The surface this binder covers belongs to an adhesin from Pseudomonadota. A lysine-rich helix and loop form one part of it, and aromatic and polar residues from neighboring strands and loops make up much of the rest. The binder is an 85-residue minibinder.

Target sequence: MMAGILIPGKKIPDVGAVIVSDSVAFSAKQLDKKFKHAIDFDIVTTKKNPETLKQYETAIKSHLDDAATTENGTYGFVKDSKVFFNSNTNNAVVIDKSGEFITGFKVIPGTPQYDNYMKNGILR

Starting binder sequence: QSELDKMVDTLKKQGVSDEDAERFKEILKIKSAKKRLKELEKLMKKLKAKGYKEEDGEPSFMLIYAFLSKNEAKQFAGILSILFP

Structure prediction before any mutation:
């Protein structure tokens, strides 16, 4: 009689649970420069200050960690960059090869920018 | 109306020419939202062609959002994402 050896359920880490935002460096200068796009991430404010810049950074991190966000293509203005695109929002976040945040904005369907990204994998 | 004048002064201090800064004011007085956005897009294309950059205190065009409805601001944000991504 084989003893009923209960193999404990091994919790296997989710293979898609890489925390992308932990590997990204956010400079205050770049966040300030790109804050004009914050409205695309539902940050509806005309005031740019440390608090709203933090809100934009937080929204970018949430985008990067969203399960529907995929790494596809490159940003045509920065060599070897990575684009993290979410098809539910059409938001894109660009990270350079050094892991630095470059920009984040909504890619509008029906524009040449959207069509080129979808067809050729180059956001510009 | 004094808010539009403050906007114009701010744009001029950020290096926008007097003519282009005043043009923003005239565009924002246009009553038709479609025409206003079309004229904003034309002006933004002109400014991009003149070489405005997002460095060292270059113009922050997000201050235009304060004069637009929420829906219009989203459309203007789309123009900015194309021209100044």
């Amino acid at each position: 009689m084989m003893a009923g050896i209960l193999i404990p359920g091994k919790k296997i880490p989710d293979v898609g649970a890489v925390i992308v935002s932990d590997s990204v460096a956010f400079s205050a200068k770049q966040l300030d420069k790109k804050f004009k796009h914050a409205i695309d991430f539902d940050i509806v404010t005309t005031k740019k200050n440390p608090e709203t810049l933090k809100q934009y950074e937080t929204a970018i991190k949430s985008h990067l960690d969203d399960a529907a966000t995929t790494e596809n293509g490159t940003y045509g203005f920065v060599k070897d960059s990575k684009v993290f695109f979410n098809s539910n929002t059409n938001n894109a976040v660009v990270i350079d090869k050094s892991g630095e945040f470059i920009t984040g904005f909504k890619v509008i369907p029906g524009t040449p920018q959207y069509d080129n990204y979808m067809k050729n994998g180059i956001l510009r | 109306q004094s808010e539009l004048d403050k906007m114009v002064d701010t744009l001029k201090k950020q290096g926008v020419s007097d003519e282009d800064a005043e043009r923003f004011k005239e565009i924002l007085k246009i009553k038709s939202a479609k025409k206003r956005l079309k004229e904003l897009e034309k002006l933004m294309k002109k400014l991009k062609a003149k070489g405005y950059k997002e460095e060292d205190g270059e113009p922050s065009f997000m201050l235009i959002y304060a004069f637009l409805s929420k829906n219009e601001a989203k459309q203007f944000a789309g123009i900015l994402s194309i021209l100044f991504p």

All structures and outcomes here are computed predictions, and none has been confirmed by experiment.

At the start, binder Glu54 and Glu55 form salt bridges with the target's helical lysines, while binder Met62, Tyr65 and Leu80 gather around target Lys36. Binder Ile82 lies against target Thr111 and Gln113, and the binder's terminal Pro85 sits among target Tyr75, Phe77 and Phe105. Each candidate is made from, and compared with, the reference, meaning the best design so far.

The first candidate combines E54Q and Y65F and is a far poorer predicted binder. The binder's loop residue 54 loses the charge that pairs with target Lys34 and Lys36, and its helical residue 65 loses the hydroxyl that hydrogen-bonds to the backbone of that same Lys36. The model cannot place this binder reliably, and either loss could be responsible.

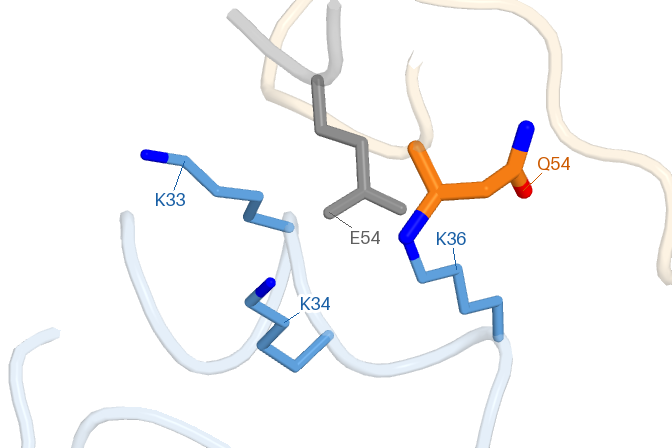
E54Q beside target Lys33, Lys34 and Lys36, with the old side chain in gray, the new one in orange and the target residues in blue. Dashes in these pictures mark polar contacts in a single prediction; the text follows the consensus of the predictions, so the two can differ.

L80Y is predicted to be tolerated, with no real change. In the binder's fifth helix, tyrosine rests on target Lys36 as leucine does. Elsewhere, backbone hydrogen bonds appear to target Asp32 and Lys48, while the one to target Gln113 disappears. The starting design remains the reference.

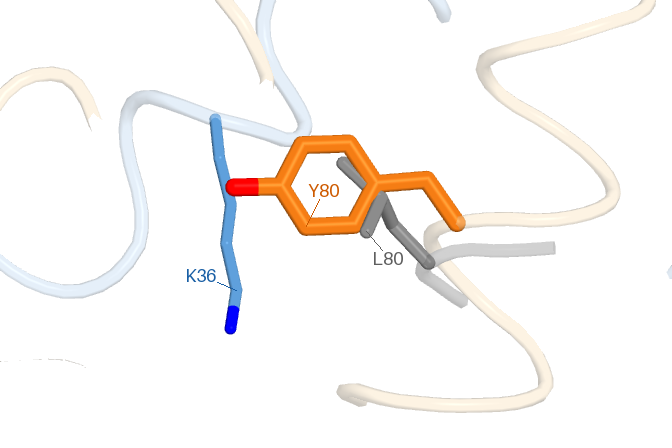
L80Y next to target Lys36.

With A66P, the binder comes out ahead in the prediction. Alanine in this binder loop only grazes target Thr46, whereas the proline ring settles against it. The added nonpolar contact probably helps, and proline may also stiffen the loop. A66P is carried forward into the reference.

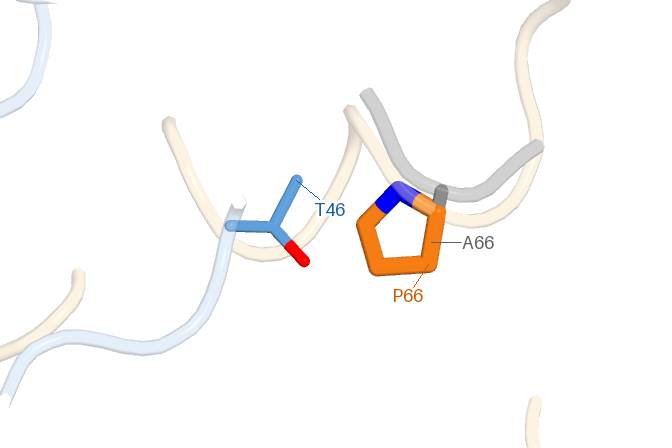
A66P next to target Thr46.

Together, E54W and I82H are computed to be highly unfavorable. Tryptophan cannot keep binder Glu54's salt bridge to target Lys36, and histidine puts a polar ring where binder Ile82 meets target Thr111 and Gln113. No dependable arrangement of the complex emerges, so the damage cannot be traced to either mutation.

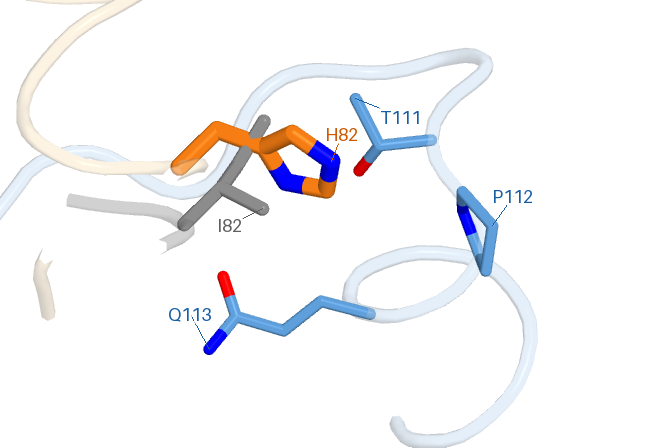
I82H with target Thr111, Pro112 and Gln113.

The candidate carrying M62S and I82T is much less likely to bind, by the model. In the reference, Met62 reaches from the binder's fourth helix across target Phe35, Lys36, Thr46 and Lys48. With the smaller, more polar side chains the binder shifts: its Ser62 only brushes target Gln113, its Thr82 has no consistent partner, and its Pro85 leaves target Phe77. Lost nonpolar packing at either site is a plausible cause.

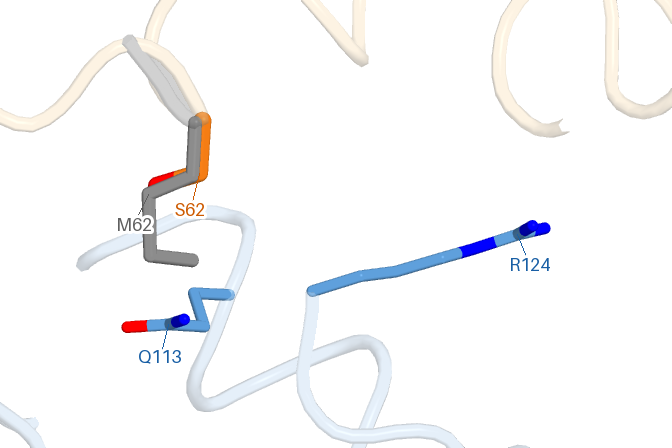
M62S with target Gln113 and Arg124, the old binder superimposed on the new pose.

L80M gives a poorer predicted binder. Leucine lies against target Lys36, but methionine only skims that residue and target His37, and binder Tyr65 loses its hydrogen bond. Since tyrosine is tolerated here, the position seems to need firm contact with the lysine, which flexible methionine may fail to hold.

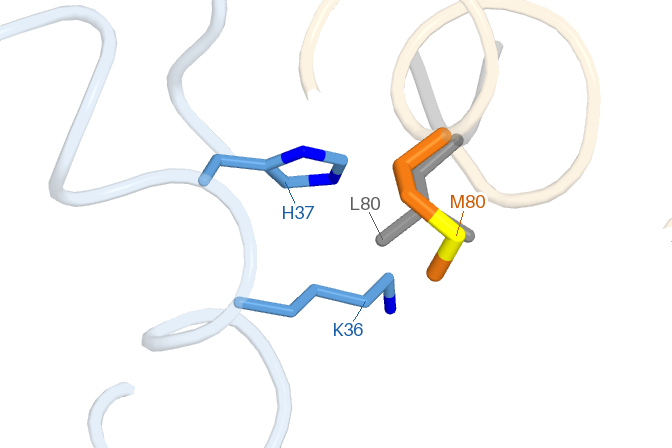
L80M beside target Lys36 and His37.

Y65Q is predicted to be severely damaging. The reference's Tyr65 both hydrogen-bonds to the backbone of target Lys36 and leans on target Ile39, and with glutamine the binder's placement becomes uncertain. Glutamine can donate a hydrogen bond too, but it probably lacks the reach and flat surface to do both jobs.

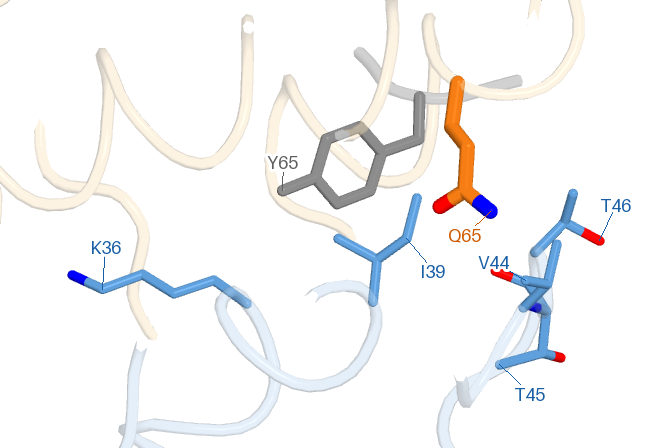
Y65Q among target Lys36, Ile39, Val44, Thr45 and Thr46.

I82K comes out far behind in the prediction. Isoleucine in the binder's fifth helix fits against target Thr111 and Gln113, while lysine keeps only a faint contact with the glutamine. A long, charged side chain appears to be a poor substitute for a compact nonpolar one here.

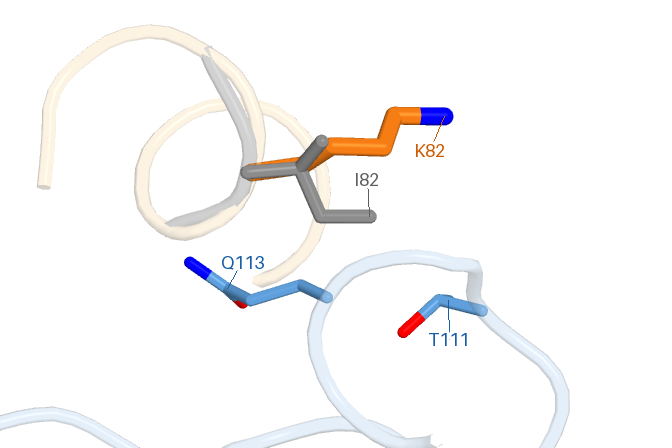
I82K with target Thr111 and Gln113.

Next comes F84D, computed to be strongly unfavorable. In the binder's tail, the backbone hydrogen bond of residue 84 moves from target His37 to Lys36, and the aspartate adds a salt bridge to that lysine. Binder Glu55 and Asp56 also gain contacts, with target Lys33 and Lys29 respectively. These contacts do not explain the result, and they show that extra salt bridges need not improve a prediction.

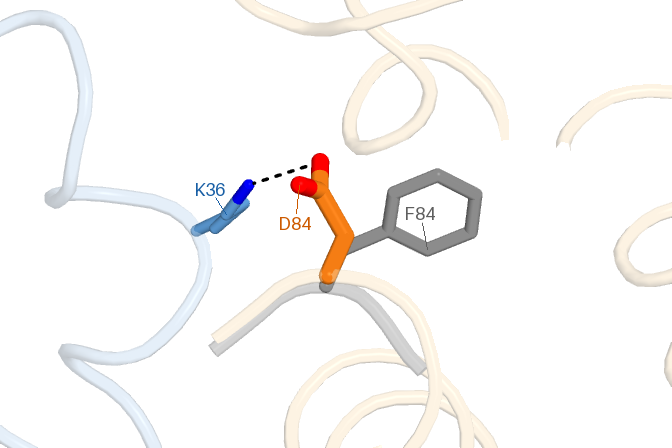
F84D next to target Lys36.

Y65H makes a much poorer predicted binder, for which the model finds no trustworthy position. Histidine is aromatic and can form hydrogen bonds, but it is shorter than tyrosine. It may be unable to reach the backbone of target Lys36 while covering target Ile39.

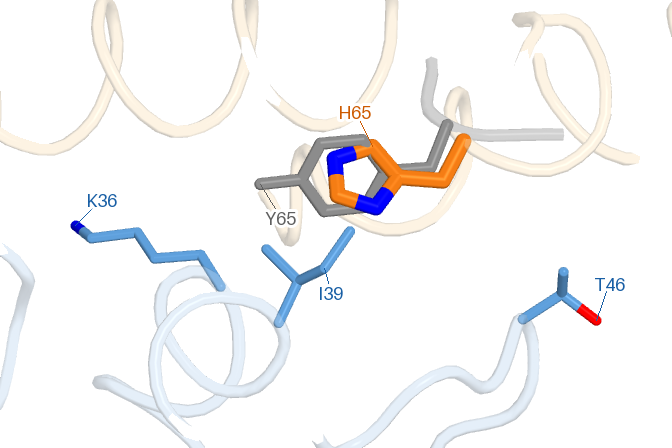
Y65H with target Lys36, Ile39 and Thr46.

By the model, I82F leaves the design far less likely to bind. Phenylalanine still touches target Gln113, but trades target Thr111 for Pro112. Hydrophobicity alone is apparently not enough: both lysine and phenylalanine give up the threonine, suggesting that isoleucine's size and branched shape matter.

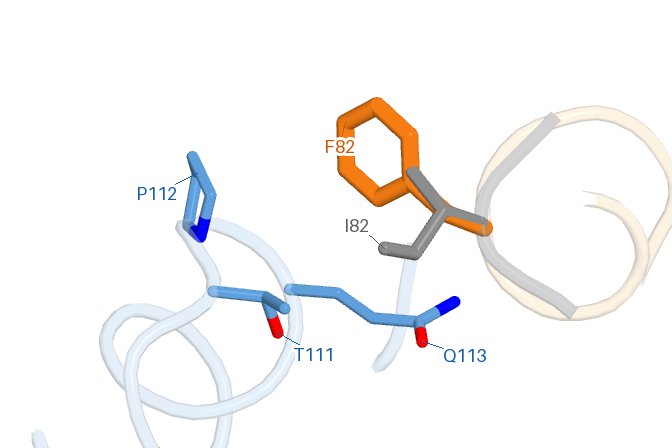
I82F beside target Thr111, Pro112 and Gln113.

The pair R36K and L40M is predicted to be advantageous. Both positions lie in the binder's third helix, and neither makes lasting contact with the target before or after mutation. The contacts therefore offer no explanation, and neither mutation can be credited alone. Both join A66P in the reference.

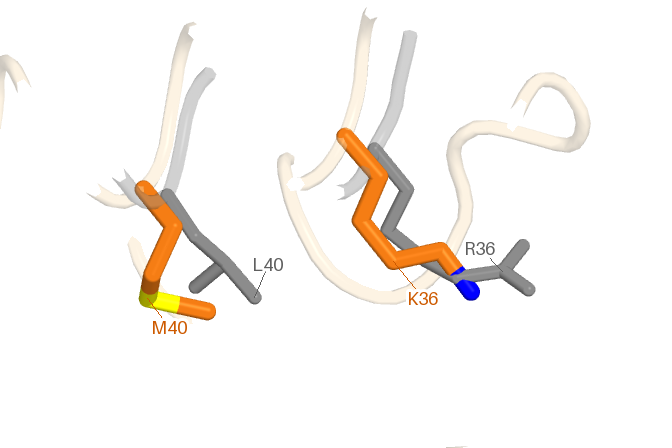
R36K and L40M in the binder, with no target residue close enough to draw.

G78Y is computed to be very unfavorable. Glycine in the binder's fifth helix scarcely meets target Ile108, whereas tyrosine presses on both that residue and target Thr111. The added contact does not account for the decline, though a bulky ring may crowd a spot where the helix needs to approach closely.

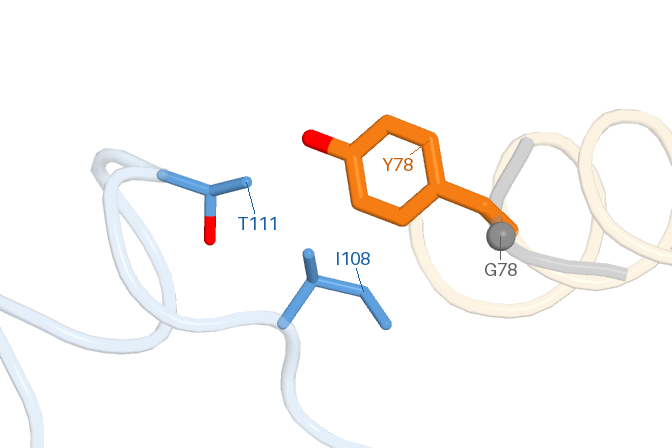
G78Y with target Ile108 and Thr111.

A candidate with E54D and A73Y comes out behind in the prediction. The shorter acid keeps the salt bridge to target Lys36, and tyrosine in the binder's fifth helix turns a glancing contact with target Ile39 into a full one. Binder Met62, Tyr65 and Ser81 gain contacts too. Nothing here explains the setback or assigns it to one mutation.

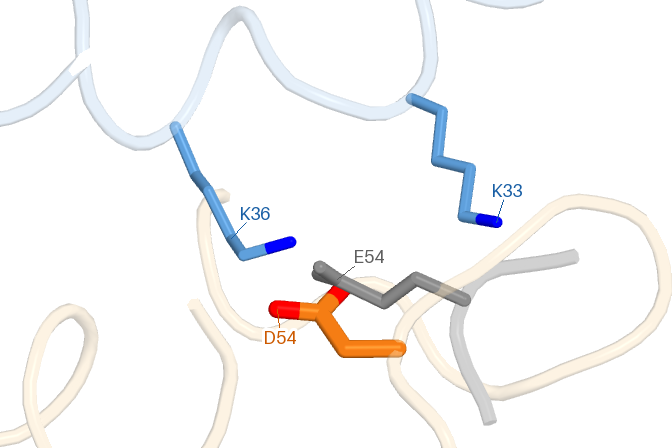
E54D beside target Lys33 and Lys36.

S81K is predicted to be highly damaging. Ser81, in the binder's fifth helix, nestles against target Phe105 while its backbone hydrogen-bonds to target Gln113. With lysine the model settles on no clear complex, perhaps because this site has little room for a long, charged side chain.

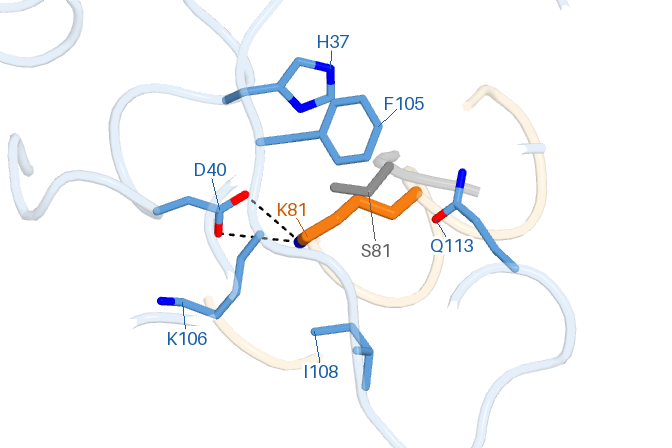
S81K among target His37, Asp40, Phe105, Lys106, Ile108 and Gln113.

Combining Y65E with A73L yields a far poorer predicted binder. Glutamate touches target Thr46 but gives up tyrosine's contacts with target Lys36 and Ile39, and binder Pro85 loses target Tyr75. Leucine, like alanine, hardly reaches Ile39. The other substitutions of binder Tyr65 make Y65E the likelier cause, although this pair does not isolate it.

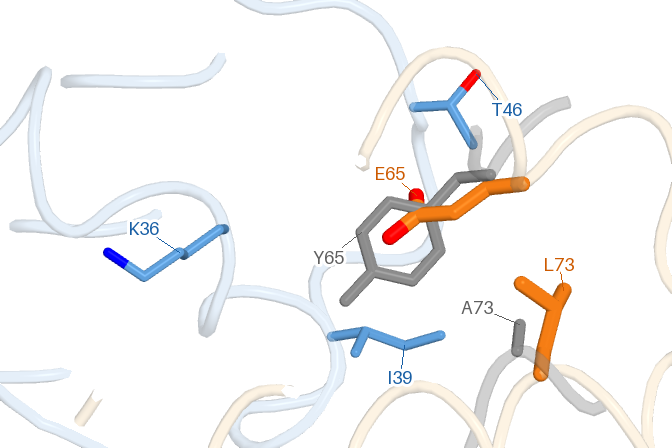
Y65E and A73L with target Lys36, Ile39 and Thr46.

S60D produces a better predicted binder. Serine in this binder loop only just reaches target Lys48, whereas aspartate forms a salt bridge with it. Meanwhile, binder Glu58 takes over from Glu54 as the acidic partner of target Lys36. Better charge matching along this basic surface is the likely reason, and the mutation is kept.

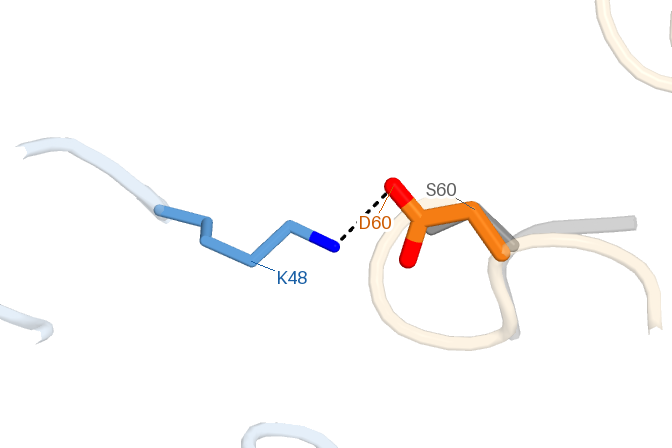
S60D next to target Lys48.

The best design overall carries R36K, L40M, S60D and A66P. It is a far better predicted binder than the starting design, and its interface is modelled with confidence.

Final binder sequence: QSELDKMVDTLKKQGVSDEDAERFKEILKIKSAKKKLKEMEKLMKKLKAKGYKEEDGEPDFMLIYPFLSKNEAKQFAGILSILFP

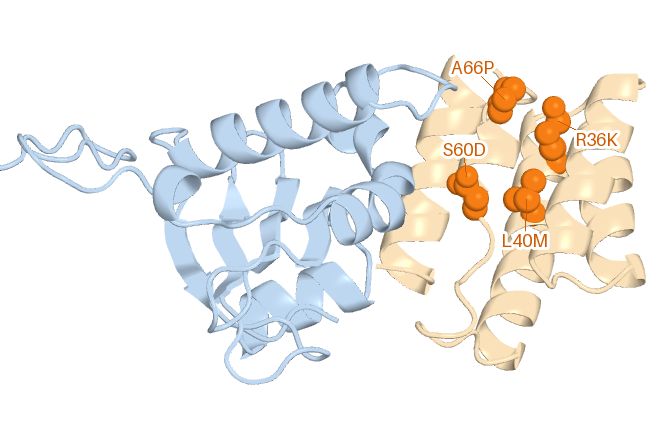
The whole final complex, with the target in pale blue, the binder in pale orange and the side chains changed by R36K, L40M, S60D and A66P as orange spheres.

Against this target, the predictions favor acidic loop residues facing the lysines, with binder Glu58 at target Lys36 and binder Asp60 at target Lys48. Beside them, they favor nonpolar packing from binder Met62 and Pro66 around target Thr46, and leucine or tyrosine at binder position 80 against target Lys36. Binder position 65 does best with tyrosine, whose hydroxyl reaches the target backbone. Toward the binder's end, the preferred pattern is small residues at 78 and 81, isoleucine at 82 and phenylalanine at 84, with Pro85, never itself varied, resting in the target's aromatic cluster.

The predictions argue against replacing binder Tyr65 or Ile82, adding bulk at 78, placing methionine at 80, or introducing lysine at 81 or aspartate at 84. They favor keeping this close-fitting core intact and adding complementary contacts from the loops around it.